# Designing a minibinder against NusA

The target is the probable transcription termination protein NusA, possibly just one domain of it: MTRGIKFDKRTMELIQLFDTITGATTLDCVVFEEDDGSERICYMVNRKDLGKAIGKNGINVKKLREKLGKKIEVIAYSKELNKFIRYLLYPAKIERVEEQQRTDDKKVLIITVRPKDKGIAIGKNGRNIKKANVFIQRHTDVDSMVINMNE

The starting design is a 92-residue minibinder: MKYEELLELIEELSEGATADEILDFLDEHEDELQDFASDFVHWLEENGIDSSDYNIQFPVPEDEDGAAIENGGEGNVPAEIFQAFLEALANQ

In silico complex, binder last:
Amino acid sequence: MTRGIKFDKRTMELIQLFDTITGATTLDCVVFEEDDGSERICYMVNRKDLGKAIGKNGINVKKLREKLGKKIEVIAYSKELNKFIRYLLYPAKIERVEEQQRTDDKKVLIITVRPKDKGIAIGKNGRNIKKANVFIQRHTDVDSMVINMNE
Amino acid sequence: MKYEELLELIEELSEGATADEILDFLDEHEDELQDFASDFVHWLEENGIDSSDYNIQFPVPEDEDGAAIENGGEGNVPAEIFQAFLEALANQ
């Protein structure tokens, strides 16, 4: 799945630094632009590597932020789709995942989260659902996820 | 179960358990831990703290061999902020 993803020179350098500092194996790395023009670097690792990647009291994330001058986020991958969705939207509590009936070839999932958690799932200015969609599209056959606003 | 009780169990477990045993425990309590993480994020936002600046994650073993549990749901939030949350929970 991840073998089809190509990394440019900058991204390869970011991965190499992360792996060196953390001892984890990076599965994916995406740079997002924040609303203020600053950058956030999001690293994806297997669930088993998540603790190693973050480090005791977040020491590895702190080292990376210091060296890179950027916000650092670490997320977990699962080959099991429902777990991966749960990790991507964490800590929003998912109540239901439904495939939207469509007339085209697109696979779109409608995600119902606990009502109080809609803001967490979507994130400020849609930041979290946009991030989640980047990773779901890169690592699964899902074309997009949409948070159900009617429940 | 109250969050304080769950934290006590996690701390006891991390003193002697293997990473696999810790992961099994965390999977068993996934819903409770997720509820607390959600509550913490809501509390941060209510207090003007942008939760996206931190790695608020499900708890995990420190490493493949380690028994400690890192980031018990608070991510890399300063300890005084997390303690304020715990005090707010206790006063409910």
């Amino acid at each position: 799945m991840t073998r089809g993803i190509k990394f440019d020179k900058r991204t390869m350098e970011l991965i190499q630094l992360f792996d060196t500092i953390t001892g984890a194996t990076t599965l994916d790395c995406v740079v997002f632009e924040e609303d203020d023009g600053s950058e956030r670097i999001c690293y994806m690792v297997n669930r088993k590597d998540l603790g190693k990647a973050i480090g005791k009291n977040g020491i590895n994330v702190k080292k990376l932020r210091e060296k890179l001058g950027k916000k650092i986020e670490v997320i977990a991958y699962s080959k099991e789709l429902n777990k991966f969705i749960r990790y991507l939207l964490y800590p929003a509590k998912i109540e239901r995942v439904e495939e939207q009936q469509r007339t085209d070839d697109k696979k779109v999932l409608i995600i119902t989260v606990r009502p109080k958690d809609k803001g967490i799932a979507i994130g400020k200015n849609g930041r979290n659902i946009k991030k989640a969609n980047v990773f779901i599209q890169r690592h699964t056959d899902v074309d997009s996820m949409v948070i159900n606003m009617n429940e | 179960m109250k969050y304080e009780e769950l934290l006590e169990l996690i701390e006891e477990l991390s003193e002697g358990a293997t990473a696999d045993e810790i992961l099994d425990f965390l999977d068993e309590h996934e819903d409770e831990l997720q509820d607390f993480a959600s509550d913490f994020v809501h509390w941060l936002e209510e207090n003007g703290i942008d939760s996206s600046d931190y790695n608020i994650q499900f708890p995990v073993p420190e490493d493949e061999d380690g028994a400690a549990i890192e980031n018990g749901g608070e991510g890399n939030v300063p300890a005084e902020i997390f303690q304020a949350f715990l005090e707010a929970l206790a006063n409910q």

The site combines nonpolar surfaces, around target L50, Y90, P91 and I120, with many lysines and arginines. The binder meets it with helix 2 and the long loop that follows. All structures and outcomes here are computed by a structural model, so they are plausible but untested.

Each trial mutates the current lead, initially the starting design, and its mutations carry forward only if the variant takes over that role. Residues belong to the binder unless marked as the target's.

## 1. D39E+Q57R

Helix residue D39 forms a salt bridge with target K116, while loop residue Q57 contacts target L50 and the V74 backbone. Is this variant predicted to lose affinity?

Result: No, it gains predicted affinity and becomes the current lead. R57 keeps both contacts and pairs with target E73, despite nearby target K131. E39 has no stable partner, so the new salt bridge is the likelier cause.

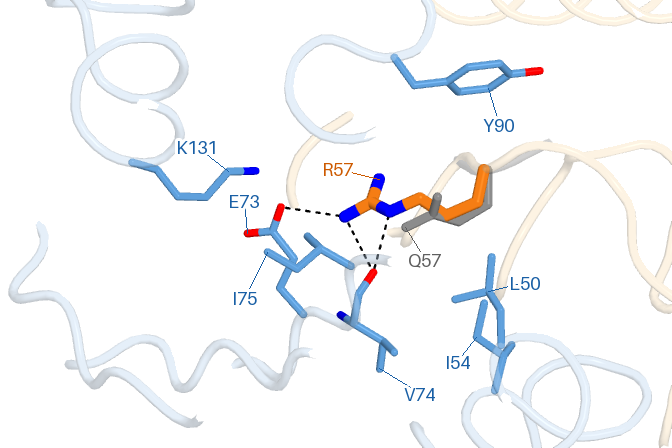
Q57R near target L50, E73, V74 and K131, with the old side chain gray, the new one orange and target residues blue. Here and below, any dashes link polar atoms that lie close in one sampled model; some don't hold up in repeat predictions, and the text doesn't count them.

## 2. Q34R+N76I

Helix residue Q34 lies against target Y90, P91 and K93, hydrogen bonding to target R86 and the P91 and A92 backbone. Loop residue N76 touches target G58 and V61. Does modelled affinity rise or fall?

Result: It falls. R34 puts positive charge beside target R86 and loses the bond to target P91, while I76 leaves target V61. Repulsion may contribute.

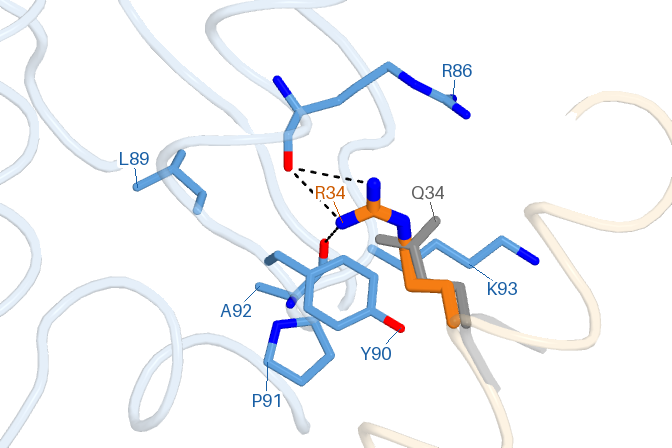
Q34R beside target R86, Y90, P91, A92 and K93.

## 3. E30D+E45A

In helix 2, E30 rests against target R86 in a salt bridge, and E45 grazes target K124. Which way, if any, does predicted binding move?

Result: Downward: predicted binding deteriorates. D30 keeps the bridge but not the packing, and A45 has no lasting contact. The shorter acid may fit less snugly.

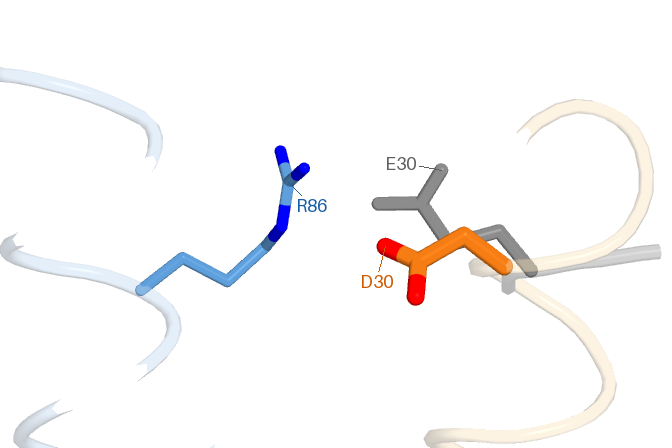
E30D beside target R86.

## 4. Q34I+D35E+D50I+F58Y

Q34 bonds to the target backbone, and D35 pairs with target K93 and R114. In the loop, D50 pairs with target R127, and F58 meets target R47, L50, Y87 and Y90. Should we expect affinity to be lost?

Result: Yes, the predicted loss is large. The variant cannot be placed reliably, so its contacts are unknown. Removing the hydrogen bonding of Q34 is one possible cause.

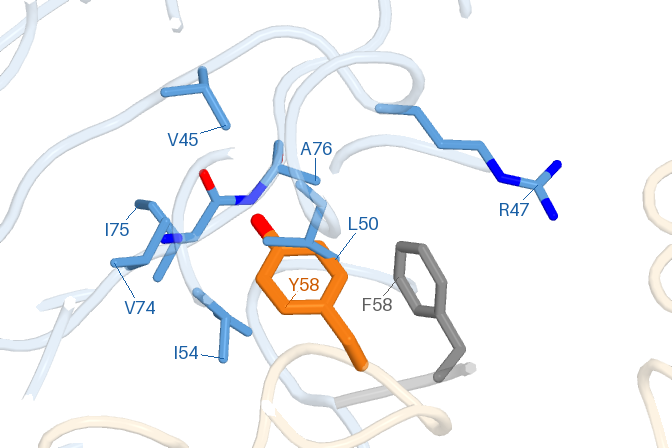
F58Y near target R47, L50 and I54, with the variant laid onto the earlier pose.

## 5. L23Q+N55I+F58E+E70I

Helix residue L23 brushes target R47. In the loop, N55 bonds to the backbone of target I72 and V74, F58 sits as before, and E70 touches target K56. Is affinity predicted to be gained or lost?

Result: Predicted affinity is gained, making this the current lead. The binder shifts: I55 meets target V61 and E73, E58 meets target Y87 and Y90, Q23 remains marginal and I70 disengages. An acid may suit this basic surface, and isoleucine the nonpolar target V61, but neither is tested alone.

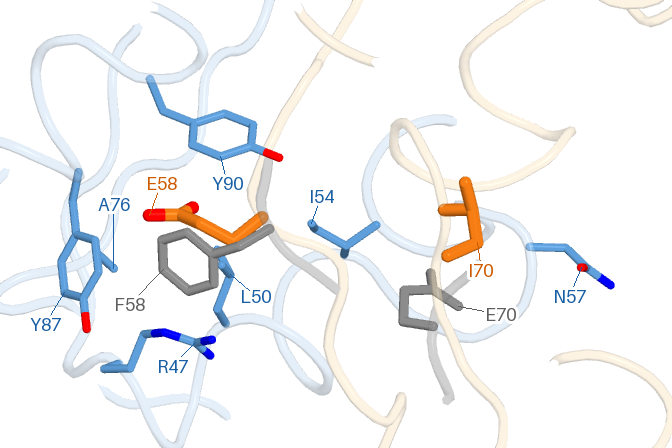
F58E and E70I with target R47, L50, N57, Y87 and Y90.

## 6. A37L+I56L

Helix residue A37 sits against target Y90 and P91, and loop residue I56 skims target Y90. In which direction does computed binding change?

Result: Downward: computed binding weakens. L37 keeps the same partners and L56 remains peripheral, so the contacts do not explain the loss.

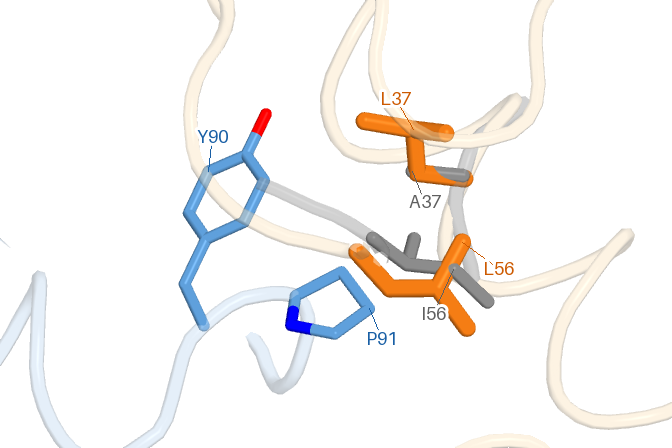
A37L and I56L beside target Y90 and P91.

## 7. Q23N+S52P+E58D+E62L

Q23 grazes target R47. In the loop, S52 hydrogen bonds to target R127, E58 contacts target Y87 and Y90, and E62 engages target K52, G55 and K56. Does the variant lose modelled affinity?

Result: Yes, modelled affinity drops sharply. In a shifted pose, N23 bonds to the backbone of target K48 and G51, but D58 disengages and P52 and L62 make only glancing contacts. The loop's losses probably outweigh the helix's gains.

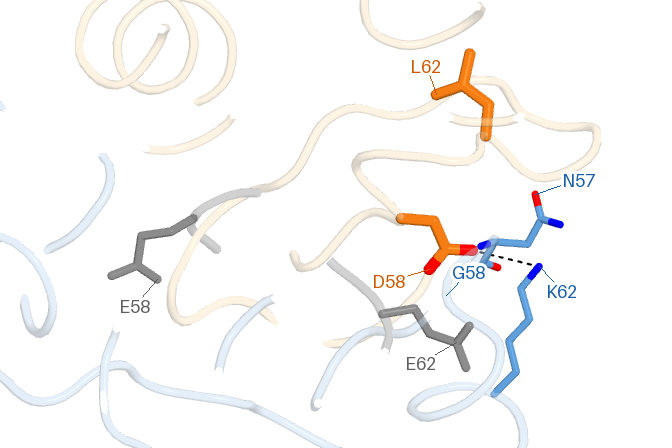
E58D and E62L with target N57, G58 and K62, the old binder laid onto the new pose.

## 8. Q34Y+V41K

Q34 bonds to the backbone of target P91 and A92, while helix residue V41 covers target P91 and I120. Do we expect a gain or a loss of affinity?

Result: A large loss is predicted, with no dependable bound arrangement. Tyrosine may fail to reproduce glutamine's bonds, and lysine would bring charge onto a nonpolar patch.

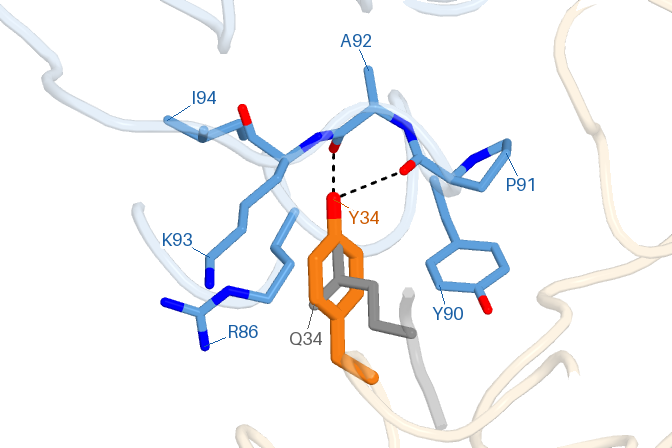
Q34Y near target Y90, P91, A92 and K93.

## 9. I55R+E58M

I55 rests on target V61 and E73, and E58 on target Y87 and Y90. What is the direction of any predicted change in binding?

Result: Essentially no change is predicted, and the current lead stays. The binder repositions, with R55 reaching target P91, I120 and N128 and M58 unengaged. New contacts, including a D53 salt bridge to target R40, may offset those lost.

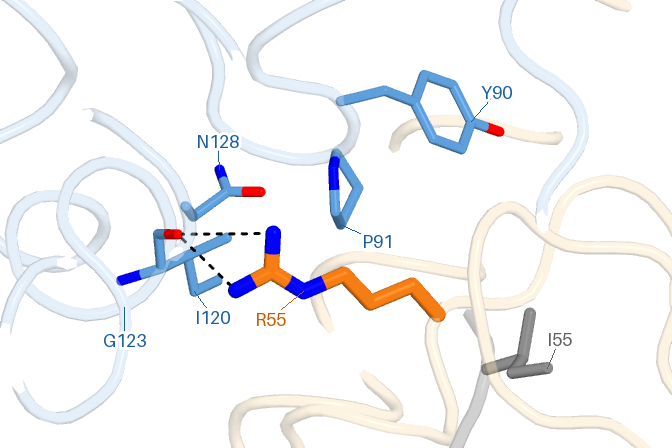
I55R near target P91, I120 and N128, the old binder laid onto the new pose.

## 10. S38M+D63Y

Helix residue S38 touches target P91 and hydrogen bonds to target D117. Loop residue D63 brushes target K52. Is computed affinity lost?

Result: No, computed affinity is roughly preserved, and the current lead stays. M38 contacts target P91, D117 and I120, and Y63 meets target N57 and I59. This packing may balance lost polar contacts, including the D35 bridge to target R114.

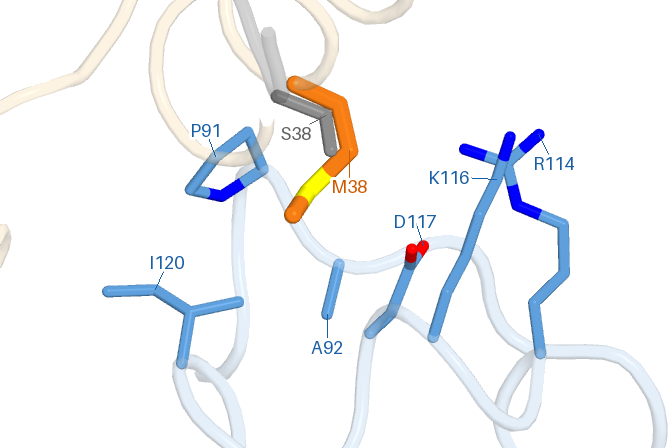
S38M among target P91, D117 and I120.

## 11. L33M+D53Y

Helix residue L33 skims target Y90, and loop residue D53 forms a salt bridge with target K71. Does predicted affinity grow or shrink?

Result: It shrinks greatly. The M33 backbone bonds to target Y90, but Y53 hardly reaches target K71. Losing that charge pair is a plausible, though not isolated, cause.

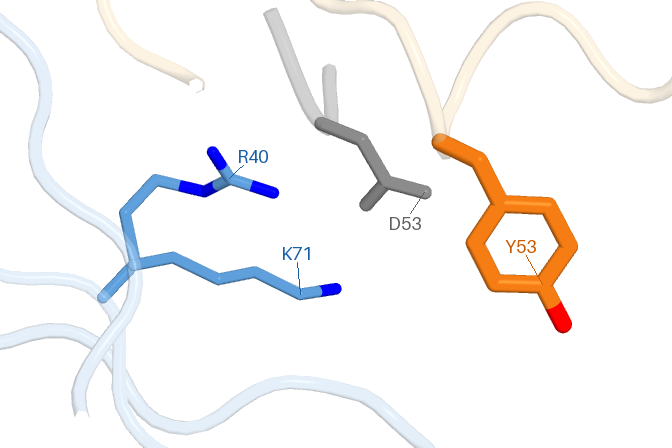
D53Y beside target R40 and K71.

## 12. D35E+E58V

D35 pairs with target K93 and R114, while E58 lies against target Y87 and Y90. Which way does modelled binding go?

Result: Steeply downward. E35 trades target K93 for K116, V58 only grazes target Y90, and Q34 no longer rests on target K93. Either mutation could loosen the fit here.

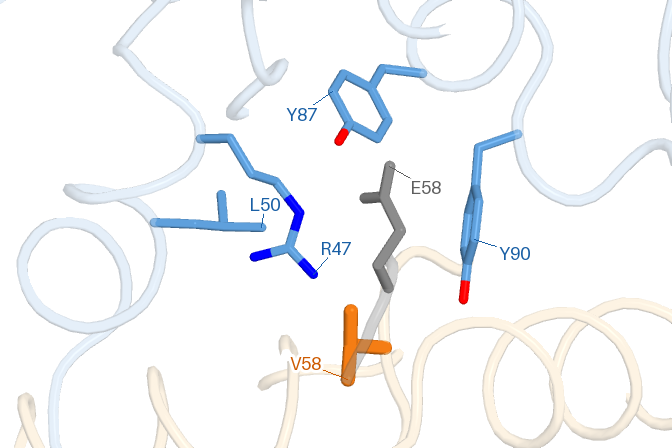
E58V near target R47, L50, Y87 and Y90.

## 13. L33M+Q34R+H42L+E58K

L33 brushes target Y90, Q34 bonds to target P91 and A92, helix residue H42 engages target K116 and I120, and E58 meets target Y87 and Y90. Is a loss of affinity predicted?

Result: Yes, a large one. The binder moves, M33 stays marginal, and L42 lacks histidine's hydrogen bond. R34 loses its bonds to the backbone and sits near target K93, while K58 approaches target R47, suggesting repulsion at both positions.

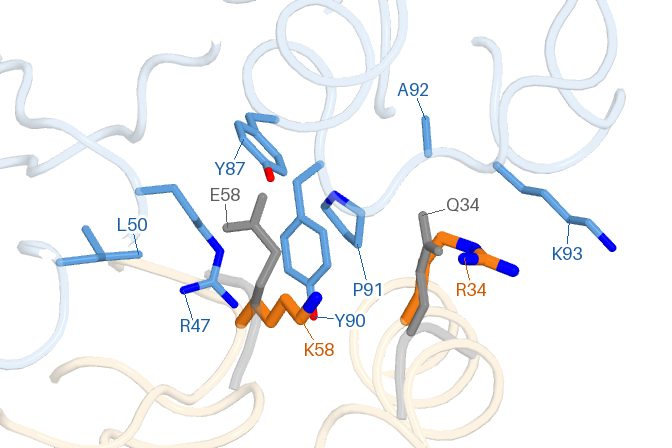
Q34R and E58K with target R47, Y90, P91 and K93.

## 14. D50V+E58D+I69R+G73R

In the loop, D50 skims target R127, E58 contacts target Y87 and Y90, I69 rests on target G51 and I54, and G73 has no regular partner. Does the variant gain or lose computed affinity?

Result: It loses heavily. The pose changes, and none of the new residues holds a contact. Lost packing and added positive charge may both matter.

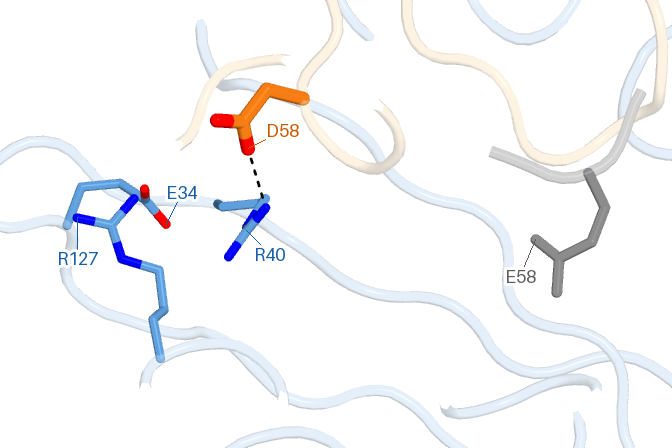
E58D with target E34, R40 and R127, the old binder laid onto the new pose.

## 15. Q34E+D50N+I56M+E58K

Q34 bonds to target P91 and A92, and E58 lies against target Y87 and Y90. D50 and I56 lightly touch target R127 and Y90, respectively. In which direction is binding expected to move?

Result: Far downward, with no trustworthy pose to inspect. Glutamate lacks glutamine's hydrogen bond donor, and K58 could repel target R47, but both explanations are conjecture.

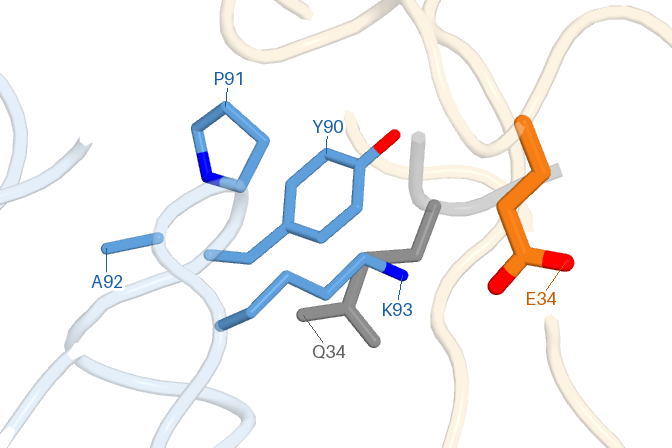
Q34E beside target Y90, P91, A92 and K93.

## 16. L33Y+V41I

L33 grazes target Y90, and V41 covers target P91 and I120. Does this variant lose predicted affinity?

Result: Yes, predicted affinity is lost. Both positions keep their partners, but S38 comes away from target P91. Extra bulk may disturb the helix's seating, though the evidence is thin.

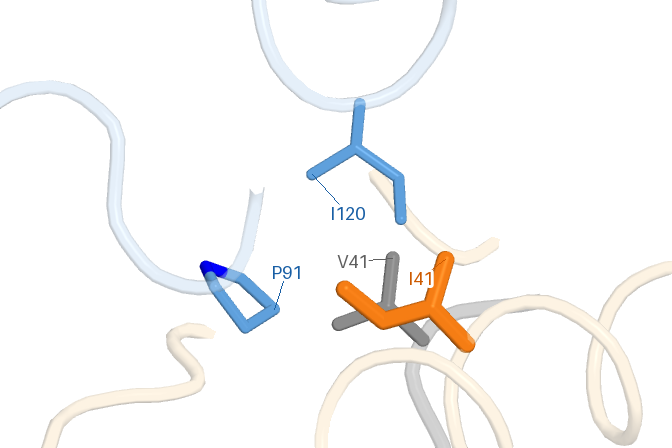
V41I beside target P91 and I120.

## 17. S38A+N91A

S38 touches target P91 and bonds to target D117, while N91, in helix 3, has no consistent target contact. Is modelled affinity gained or lost?

Result: It is gained, and this variant becomes the current lead. A38 gives up the hydrogen bond but stays on target P91, H42 settles against target D117, and D63 bonds to target N57. Since A91 remains unengaged, a closer fit around A38 is the likelier, unproven, explanation.

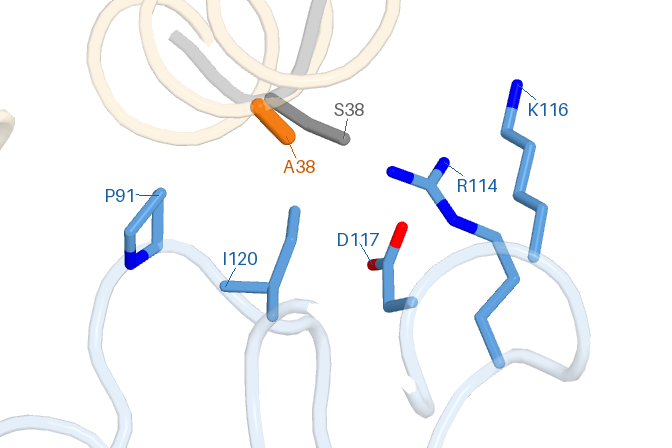
S38A among target P91, R114, D117 and I120.

## 18. L33W+I56Y+P61Y+N71W

The L33 backbone bonds to target Y90. The loop contacts are light: I56 with target Y90 and P91, P61 with target N57 and G58, and N71 around target I54 and V61. Which way does computed binding move?

Result: Downward, by a wide margin. The binder shifts, W33 and Y56 merely brush target Y90, Y61 skims target G51, and W71 finds no partner. These bulky rings may be hard to accommodate together.

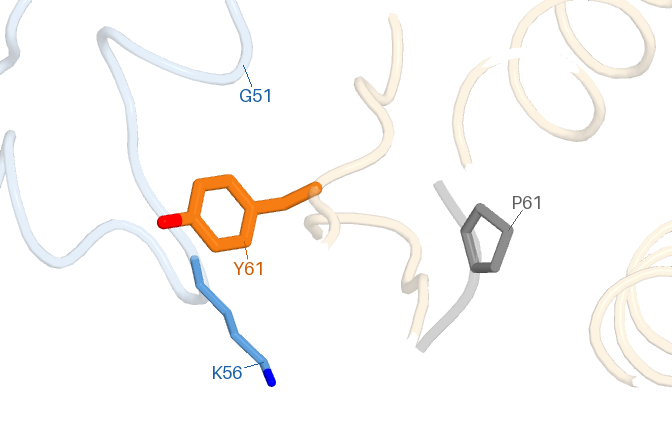
P61Y near target G51 and K56, the old binder laid onto the new pose.

## What this target wants from a binder

The best design comes from trial 17 and carries L23Q+S38A+D39E+N55I+Q57R+F58E+E70I+N91A. It is predicted to bind far better than the start, with a confidently modelled interface.

Its sequence is: MKYEELLELIEELSEGATADEIQDFLDEHEDELQDFAAEFVHWLEENGIDSSDYIIREPVPEDEDGAAIINGGEGNVPAEIFQAFLEALAAQ

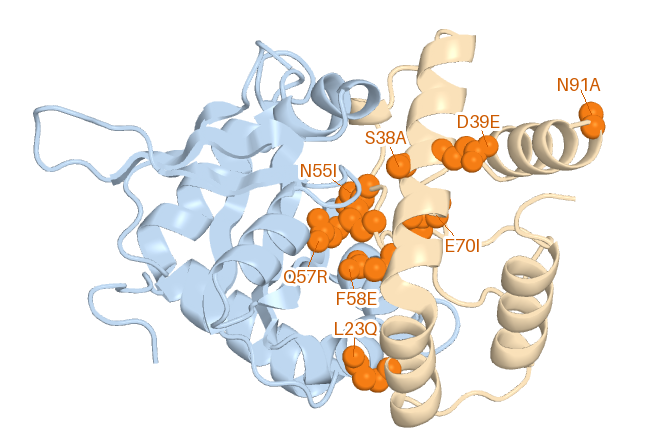
The final complex, with the target pale blue, the binder pale orange and side chains that differ from the start as orange spheres.

The predictions favor acids along helix 2 facing the target's positive charges: D27, E30 and D31 around target R47 and R86, and D35 at target K93 and R114. They favor glutamine at 34 for bonding to the target backbone, compact nonpolar residues at 37, 38 and 41 over target P91 and I120, and histidine at 42 beside target D117.

In the loop, they favor aspartate at 53 near target K71, isoleucine at 55 against the target strand, and glutamate at 58, which in the final model pairs with target R47. Positive charge suits position 57, where target E73 offers a partner.

The predictions argue against replacing Q34, shortening the acids at 30 or 58, placing positive charge at 34, 41 or 58, and adding several bulky rings at once. These cautions all come from combined mutations, and context matters: E58M leaves predicted affinity about unchanged when I55R accompanies it.